A nanobody against the ChsH2 OB-fold domain

The binder, a nanobody, covered a patch of strands and neighbouring loops on a bacterial ChsH2 C-terminal OB-fold domain-containing protein. Every structure and effect described here came from computation, not measurement.

Target sequence: MENMANKVARIPNLVDWSTGEVRLMSAKCNSCGTYFFPREHYQHRPGCSREGVENVLLPHKGKLASYTIQYYPCPAPFKTEKKITPYGIGLVEFEDEKIQVAGIITDTDLKSLKMGMEMETTILEMFTNEEKQQVVTWAFKAVK

Starting nanobody: EVQLVESGGGLVQAGGSLRLSCVASGIDLEFSYLAWYRQPPGNERDWVATILLVFTQYADSVKGRFTVSRDNAKNTLYLQMNSLEPEDTATYYCWDFYDNIWGQGTLVTVSS

Structure prediction before any mutation:
């Protein structure tokens, strides 16, 4: 059984699981309607201002726009586990928001990957810290 | 122990080019999730570009002018900046998302 109460995000405010589903925290510019992930990726454009940028959770699911299979071990700080190689890295598109987010593909039969398939947002353990908490980052997995 | 050190900043005239370097030690940059950020004087840090394996993304303000790349043999991340404008004046930082490690930054000043 996974202990969600003992997990901490590697980078604060990038992934949210408070609503029961894992979702990425993006930002939206209310002037031009452009979405950004992470929210720190927002940009100044002519006619847009930082006051008009709000935090918005992305949908739980998106579509696989592109992927590759990595055969080398995951880099630091991924320390534990034998979920080492091979693994996927994908670019997941959120169609209504018109953005693509890169991330590790986990918990998925890599031979089943195909562009356009539905993906859901999840979390992936990177390592266990000195406080015995699981340090996590976002990832994607195929919808069953 | 992971360290990132930026270099290559300096004074350049508008329209000019500059290449920034970020040299890593303690990690293998080829498989790292890496980004460039910049902090204009008196402002917050803004995202510039991200690279993860073959996937690259750019802020709209630099798209077509800046290119992020990596030299795996030198364990170095690059930011090629072309067609520089005074608005590009900032301290530029590289960042390793997975290790959550920032470099100390390198100052770029673009004069009119």
């Amino acid at each position: 059984m996974e202990n969600m109460a003992n997990k901490v995000a590697r980078i604060p405010n990038l992934v949210d699981w408070s609503t029961g589903e894992v979702r990425l925290m993006s930002a939206k510019c209310n002037s031009c309607g452009t979405y950004f992930f992470p929210r720190e990726h927002y940009q100044h454009r002519p006619g847009c201002s930082r006051e008009g940028v709000e935090n918005v959770l992305l949908p739980h699911k998106g579509k696989l726009a592109s992927y590759t299979i990595q055969y080398y071990p995951c880099p630091a700080p991924f320390k534990t586990e034998k979920k080492i190689t091979p693994y996927g890295i994908g670019l997941v598109e959120f169609e209504d928001e018109k953005i693509q987010v890169a991330g590790i593909i986990t918990d998925t039969d890599l031979k089943s990957l195909k562009m356009g398939m539905e993906m859901e947002t999840t979390i992936l353990e990177m390592f266990t810290n000195e406080e015995k908490q699981q340090v996590v980052t976002w990832a994607f997995k195929a919808v069953k | 122990e992971v360290q990132l050190v930026e270099s290559g900043g300096g004074l350049v005239q508008a329209g000019g080019s500059l290449r920034l370097s970020c040299v890593a030690s303690g990690i293998d940059l080829e498989f790292s999730y890496l980004a460039w950020y910049r902090q204009p004087p008196g402002n917050e840090r803004d995202w510039v570009a991200t690279i993860l394996l073959v996937f690259t993304q750019y802020a709209d303000s630099v798209k077509g002018r800046f290119t992020v790349s990596r030299d795996n043999a030198k364990n170095t991340l690059y930011l090629q900046m072309n067609s520089l404008e005074p608005e590009d004046t900032a301290t530029y930082y590289c960042w390793d998302f997975y290790d959550n490690i920032w470099g100390q930054g390198t100052l770029v000043t673009v004069s009119s």

Numbering is sequential along each chain. The nanobody's CDR2 lay across target strands around I89, its CDR3 met loops around R10 and P77, CDR1 reached Y72 and W138, and the framework faced H41 and R50. Each mutant was made from and compared with the incumbent, the best design so far.

Mutant 1 combined F55T in CDR2 and N100D in CDR3. F55 had rested on target S66, Y67, I89 and L91, and N100 on I11. The pair was predicted to be affinity-reducing. No reliable pose emerged; threonine may have been too small to cover the strands, or the added charge unwelcome beside I11.

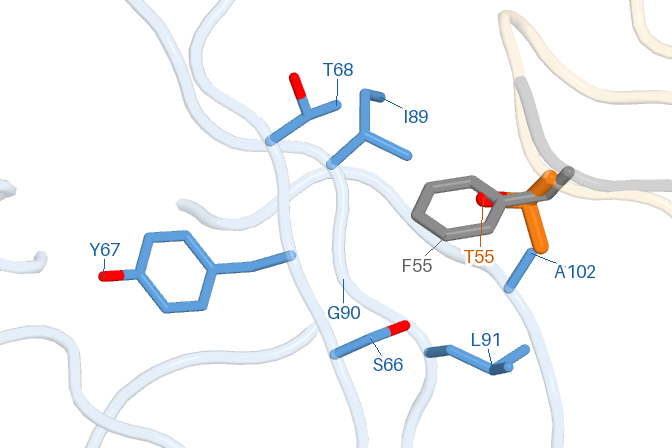
F55T beside target S66, Y67, I89 and L91, with the old side chain gray, the new orange and the target blue. Each close-up shows one of several predicted models, with close polar atoms joined by dashes; the description keeps to bonds found in a majority of the models.

Mutant 2 carried L52F in CDR2 and D99N in CDR3. L52 had touched target I89, while D99 lay against P77 and hydrogen-bonded through its backbone to R10. Predicted affinity improved, and this became the incumbent. F52 additionally reached target G103, and N99 added a hydrogen bond to the A76 backbone. The ring may have covered the strand better, or the amide, a hydrogen-bond donor unlike aspartate, may have suited the loop.

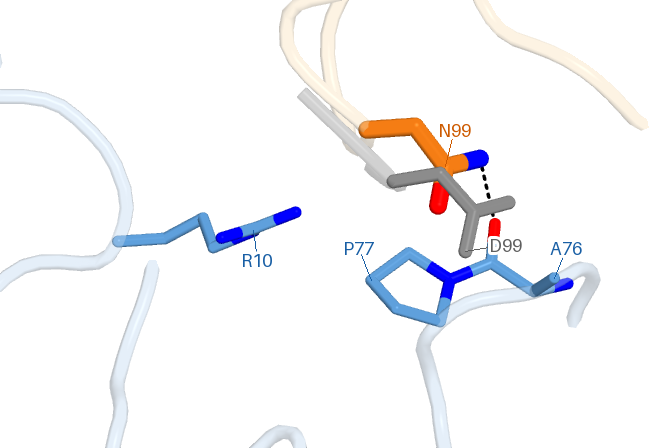
D99N with target R10, A76 and P77.

Mutant 3 paired F31R in CDR1 with F52S. F31 had met target Q70, Y72 and P75, and F52 had covered I89 and G103. Modelled affinity relative to the incumbent fell sharply. The binder could not be placed confidently, plausibly because polar side chains replaced both rings on largely nonpolar surface.

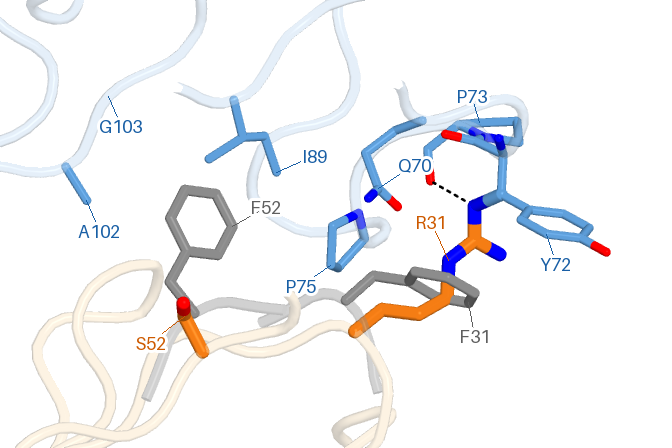
F31R and F52S near target Y72, P75, I89 and G103.

Mutant 4 introduced F52W and N100L, where the old residues had touched target I89 and G103, and I11, respectively. The computed outcome was negative for binding. W52 also reached A102 and I104, and L100 kept I11, but binder F31 and L53 lost Q70, and W95 lost I11. The bulkier ring may have displaced its neighbours.

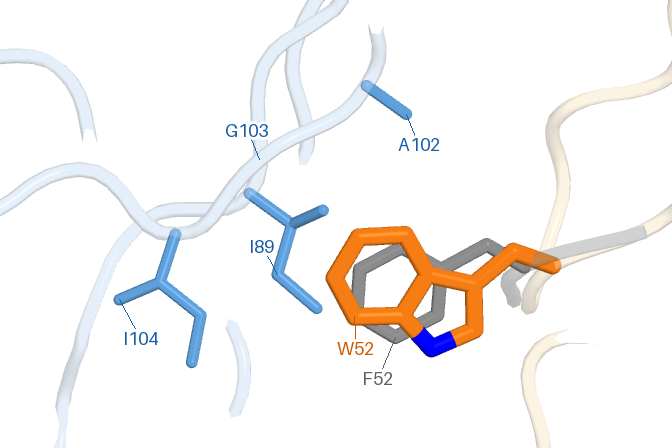
F52W with target I89, A102, G103 and I104.

Mutant 5 joined F55H to Y98K in CDR3. F55 had spanned target S66 to T68, I89 and L91. Y98 had nestled among P77, F78, M126 and T137, its backbone bonded to R10. The prediction was strongly affinity-reducing, with no dependable pose. Both sites probably disfavoured more polar side chains.

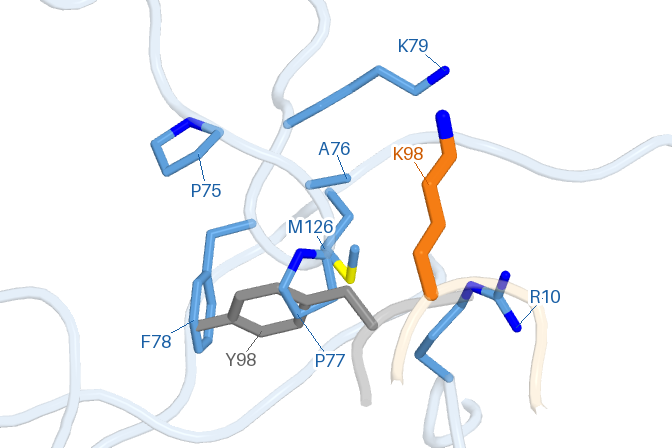
Y98K near target R10, P77, F78 and M126.

Mutant 6 carried L53W in CDR2 and N99R. L53 had touched target Q70 and I89; N99 had lain against P77 and bonded to R10 and A76. Expected affinity declined. W53 traded Q70 for F78, and R99 kept only P77. Losing the hydrogen bonds, perhaps through repulsion from target R10, could explain this, as could tryptophan's bulk.

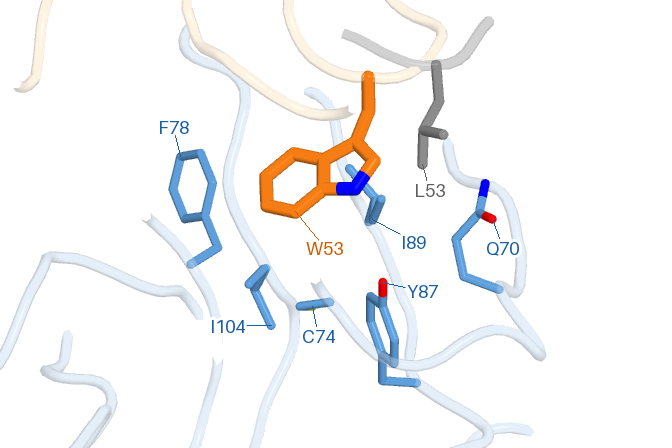
L53W with target Q70, F78 and I89.

Mutant 7 combined Y33R in CDR1 with F97D in CDR3. Both old rings had leaned on target W138, with Y33 also touching A102 and F97 touching P38. Predicted affinity fell far below the incumbent's. No convincing pose remained, probably because charged groups replaced the aromatic cover over W138.

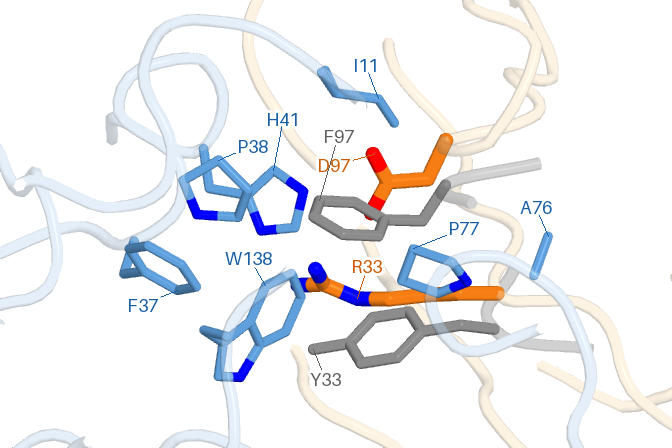
Y33R and F97D near target P38 and W138.

Mutant 8 paired Y33I with F52M. Y33 had contacted target A102 and W138, and F52 had contacted I89 and G103. The computed outcome was strongly negative for binding, and the pose was uncertain. Hydrophobicity alone apparently did not suffice. Since the starting design had managed with leucine at 52, losing Y33 may have mattered more.

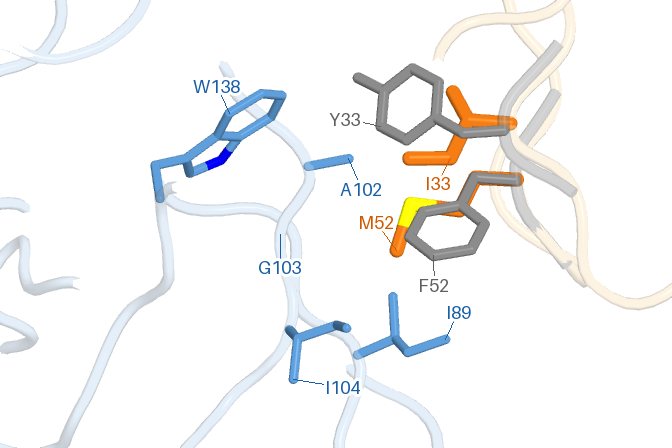
F52M and Y33I near target I89, G103 and W138.

Mutant 9 introduced F31Y and Y98R. F31 had met target Q70, Y72 and P75, while Y98 occupied the site around F78 and M126. The pair was modelled as strongly affinity-reducing and gave no trustworthy pose. Arginine, putting a positive charge in a nonpolar site near target R10, was the likelier cause.

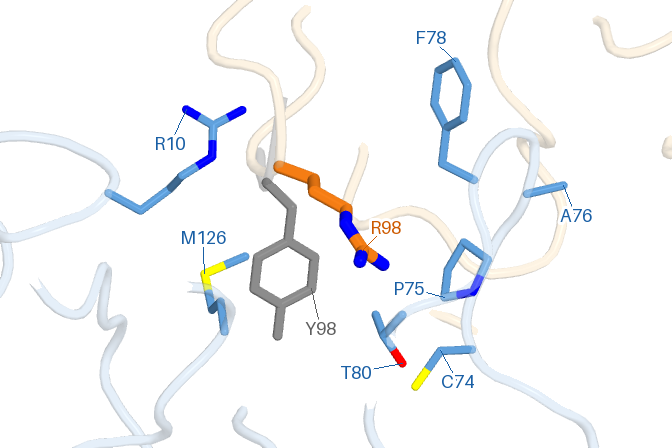
Y98R near target R10, F78 and M126.

Mutant 10 combined F31Y, at the ring beside target Q70, Y72 and P75, with F97R, at the ring beside P38 and W138. Predicted affinity declined steeply, and the binder shifted. Y31 kept P75 and bonded through its backbone to R10. R97 touched I11 and L14, hydrogen-bonded to the P12 and N13 backbones, and formed a salt bridge with E40. Meanwhile binder Y33 left W138 and F55 left I89, suggesting that the new polar contacts could not repay the lost packing.

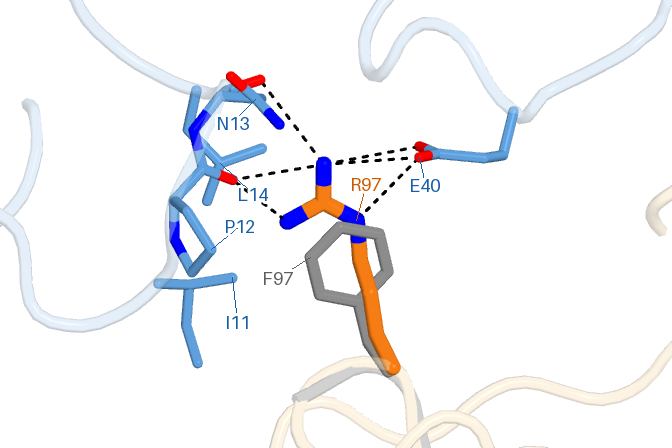
F97R with target I11, L14 and E40, the old binder overlaid on the new pose.

Mutant 11 carried Y98I and N99W. Y98 had touched target P77, F78, M126 and T137, N99 had bonded to A76, and both backbones had bonded to R10. Modelled affinity fell. I98 retained only P77, while W99 lay against R10, A76 and P77. The hydrogen bonds vanished, and isoleucine seemed unable to fill the ring's place.

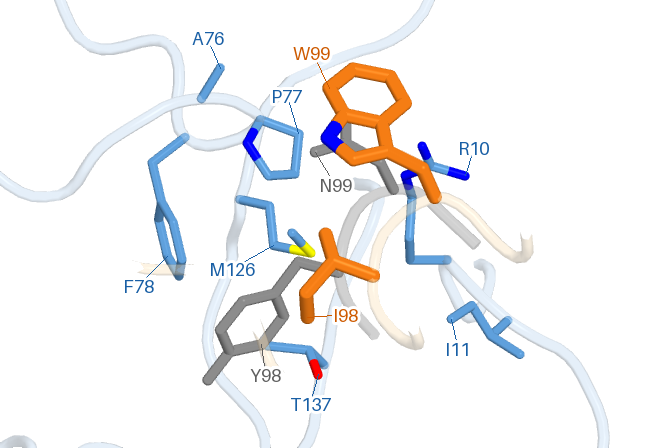
Y98I and N99W with target R10, P77, F78 and M126.

Mutant 12 paired T50V in CDR2 with Y98G. T50 had only grazed target H41, whereas Y98 had filled the F78 and M126 site. The computed outcome was heavily negative for binding, without a credible pose. Glycine probably left that site empty and loosened CDR3.

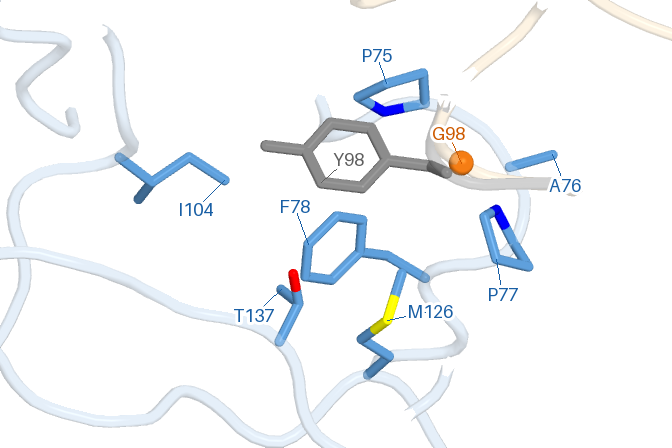
Y98G near target P77, F78 and M126, the mutant overlaid on the earlier pose.

Mutant 13 combined L53N and Y98F. L53 had touched target Q70 and I89, and Y98 had touched P77, F78, M126 and T137. The prediction was strongly affinity-enhancing, and this became the incumbent. N53 kept I89. F98 kept F78, M126 and the R10 bond, but exchanged P77 and T137 for P75. Binder F52 gained I104 and D60 gained a backbone hydrogen bond to Q43, although N99 lost A76. Removing the hydroxyl may have let the ring settle into nonpolar surroundings, but L53N may have contributed too.

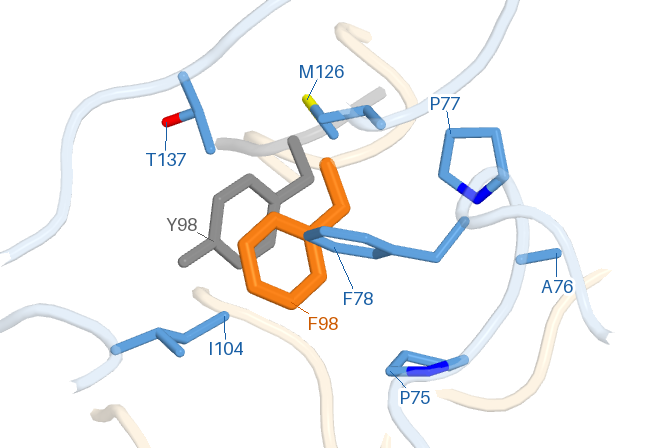
Y98F with target P75, F78 and M126.

Mutant 14 introduced F52W and, also in CDR2, Q57L. F52 had covered target I89, G103 and I104, and Q57 had hydrogen-bonded to the Q100 backbone. Expected affinity declined sharply. W52 added A102, while L57 touched L91 but could not make the bond. Binder D60 also lost its bond to Q43. Crowding by tryptophan, the missing polar links, or both could be responsible.

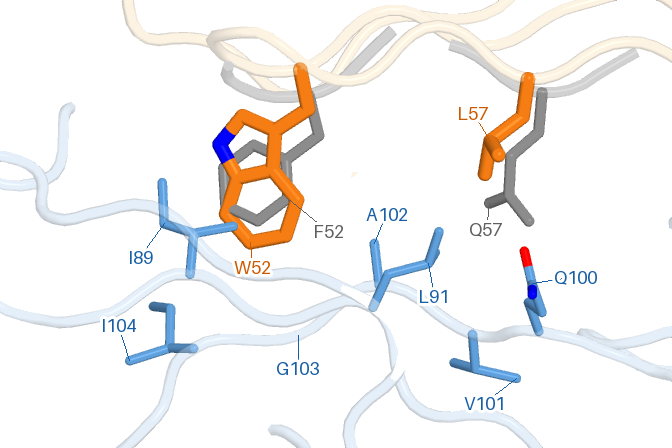
F52W and Q57L with target I89, L91, Q100 and A102.

Mutant 15 carried V54N in CDR2 and F98I. V54 had touched target T68, and F98 had sat among P75, F78 and M126, bonded to R10. Predicted affinity fell well below the incumbent's. N54 found no stable partner, and I98 again held only P77, consistent with a branched side chain fitting this site poorly.

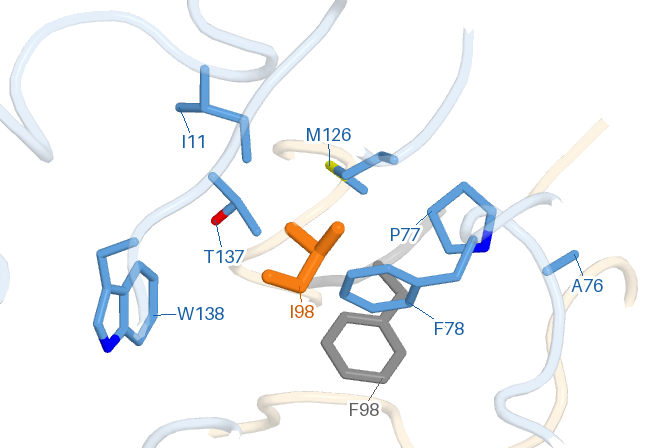
F98I near target P77, F78 and M126.

Mutant 16 paired F98L with N100Y. F98 had contacted target P75, F78 and M126, and N100 had contacted I11. The computed outcome was strongly negative for binding. L98 kept M126 and the R10 bond but lost P75 and F78. Y100 lay against R10 and I11, while binder W95 lost I11. Leucine probably underfilled the site, and tyrosine may have crowded W95.

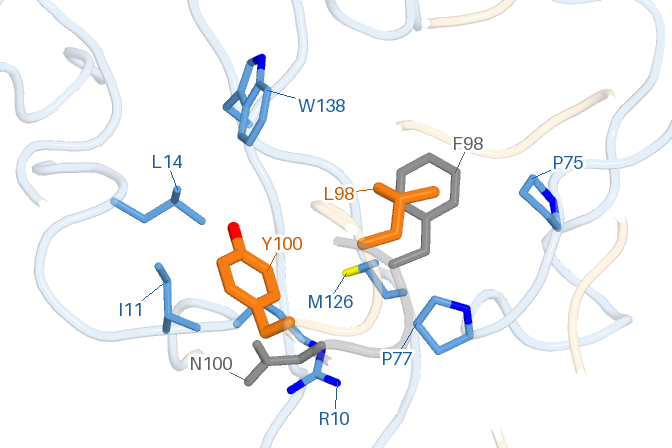
F98L and N100Y with target R10, I11, P75 and M126.

Mutant 17 combined N53S and F98V. N53 had touched target I89, and F98 had occupied the P75, F78 and M126 site. The pair was predicted to be strongly affinity-reducing. S53 hydrogen-bonded to Q70, but V98 reached only A76 and P77 and lost the R10 bond. Valine was presumably too short to replace the ring.

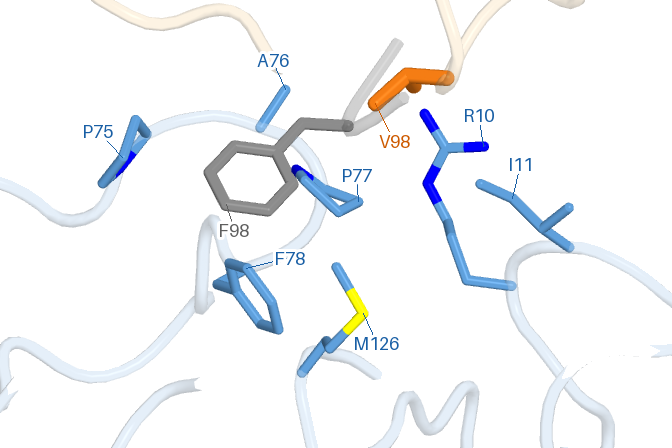
F98V near target A76, P77, F78 and M126.

Mutant 18 introduced V54P and A59N, both in CDR2. V54 had touched target T68, and A59 had touched Q43. Modelled affinity declined. P54 kept T68, but N59 merely brushed Y42 and Q43. Binder N53 lost I89 and D60 lost its Q43 bond. Proline may have constrained the loop, or asparagine may have been too large for the close approach to Q43.

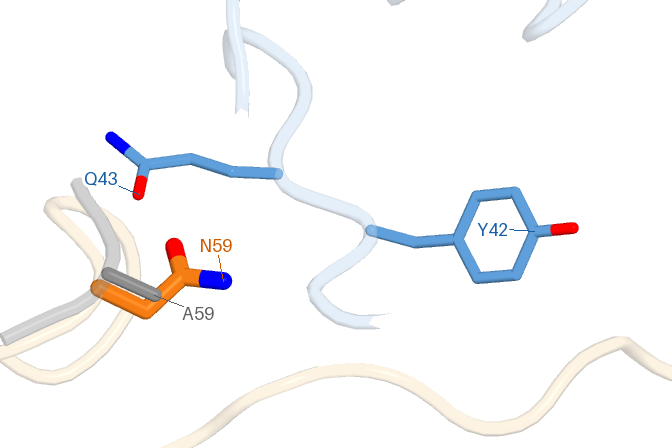
A59N with target Y42 and Q43.

The best design was mutant 13, carrying L52F, L53N, Y98F and D99N. Its interface was modelled confidently, and its predicted binding was far better than the start's.

Final nanobody: EVQLVESGGGLVQAGGSLRLSCVASGIDLEFSYLAWYRQPPGNERDWVATIFNVFTQYADSVKGRFTVSRDNAKNTLYLQMNSLEPEDTATYYCWDFFNNIWGQGTLVTVSS

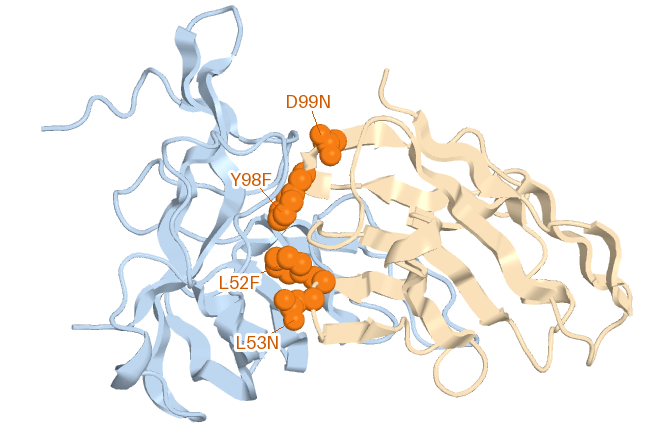
The final complex, with the target pale blue, the binder pale orange and the side chains changed from the start as orange spheres.

Because mutations came in pairs, single-position preferences remain inferences. The predictions favoured aromatic rings over the target's nonpolar patches. The clearest case was binder position 98, with phenylalanine among target P75, F78 and M126 and its backbone bonded to R10; every mutant with a non-aromatic residue there lost. They also favoured binder F52 and F55 over the strands around I89, Y33 and F97 against W138, and F31 beside Y72 and P75.

Around these rings, the favoured design had asparagines at 53, 99 and 100, small residues at 54 and 59, and Q57 bonded to the target's Q100 backbone. Its framework residues Y37, D46, W47 and D60 held the target loop from H41 to R50. The predictions argued against charged or small replacements for the rings, against bulky residues at 99 and 100, and against tryptophan at 52 or 53, even where such changes made new contacts.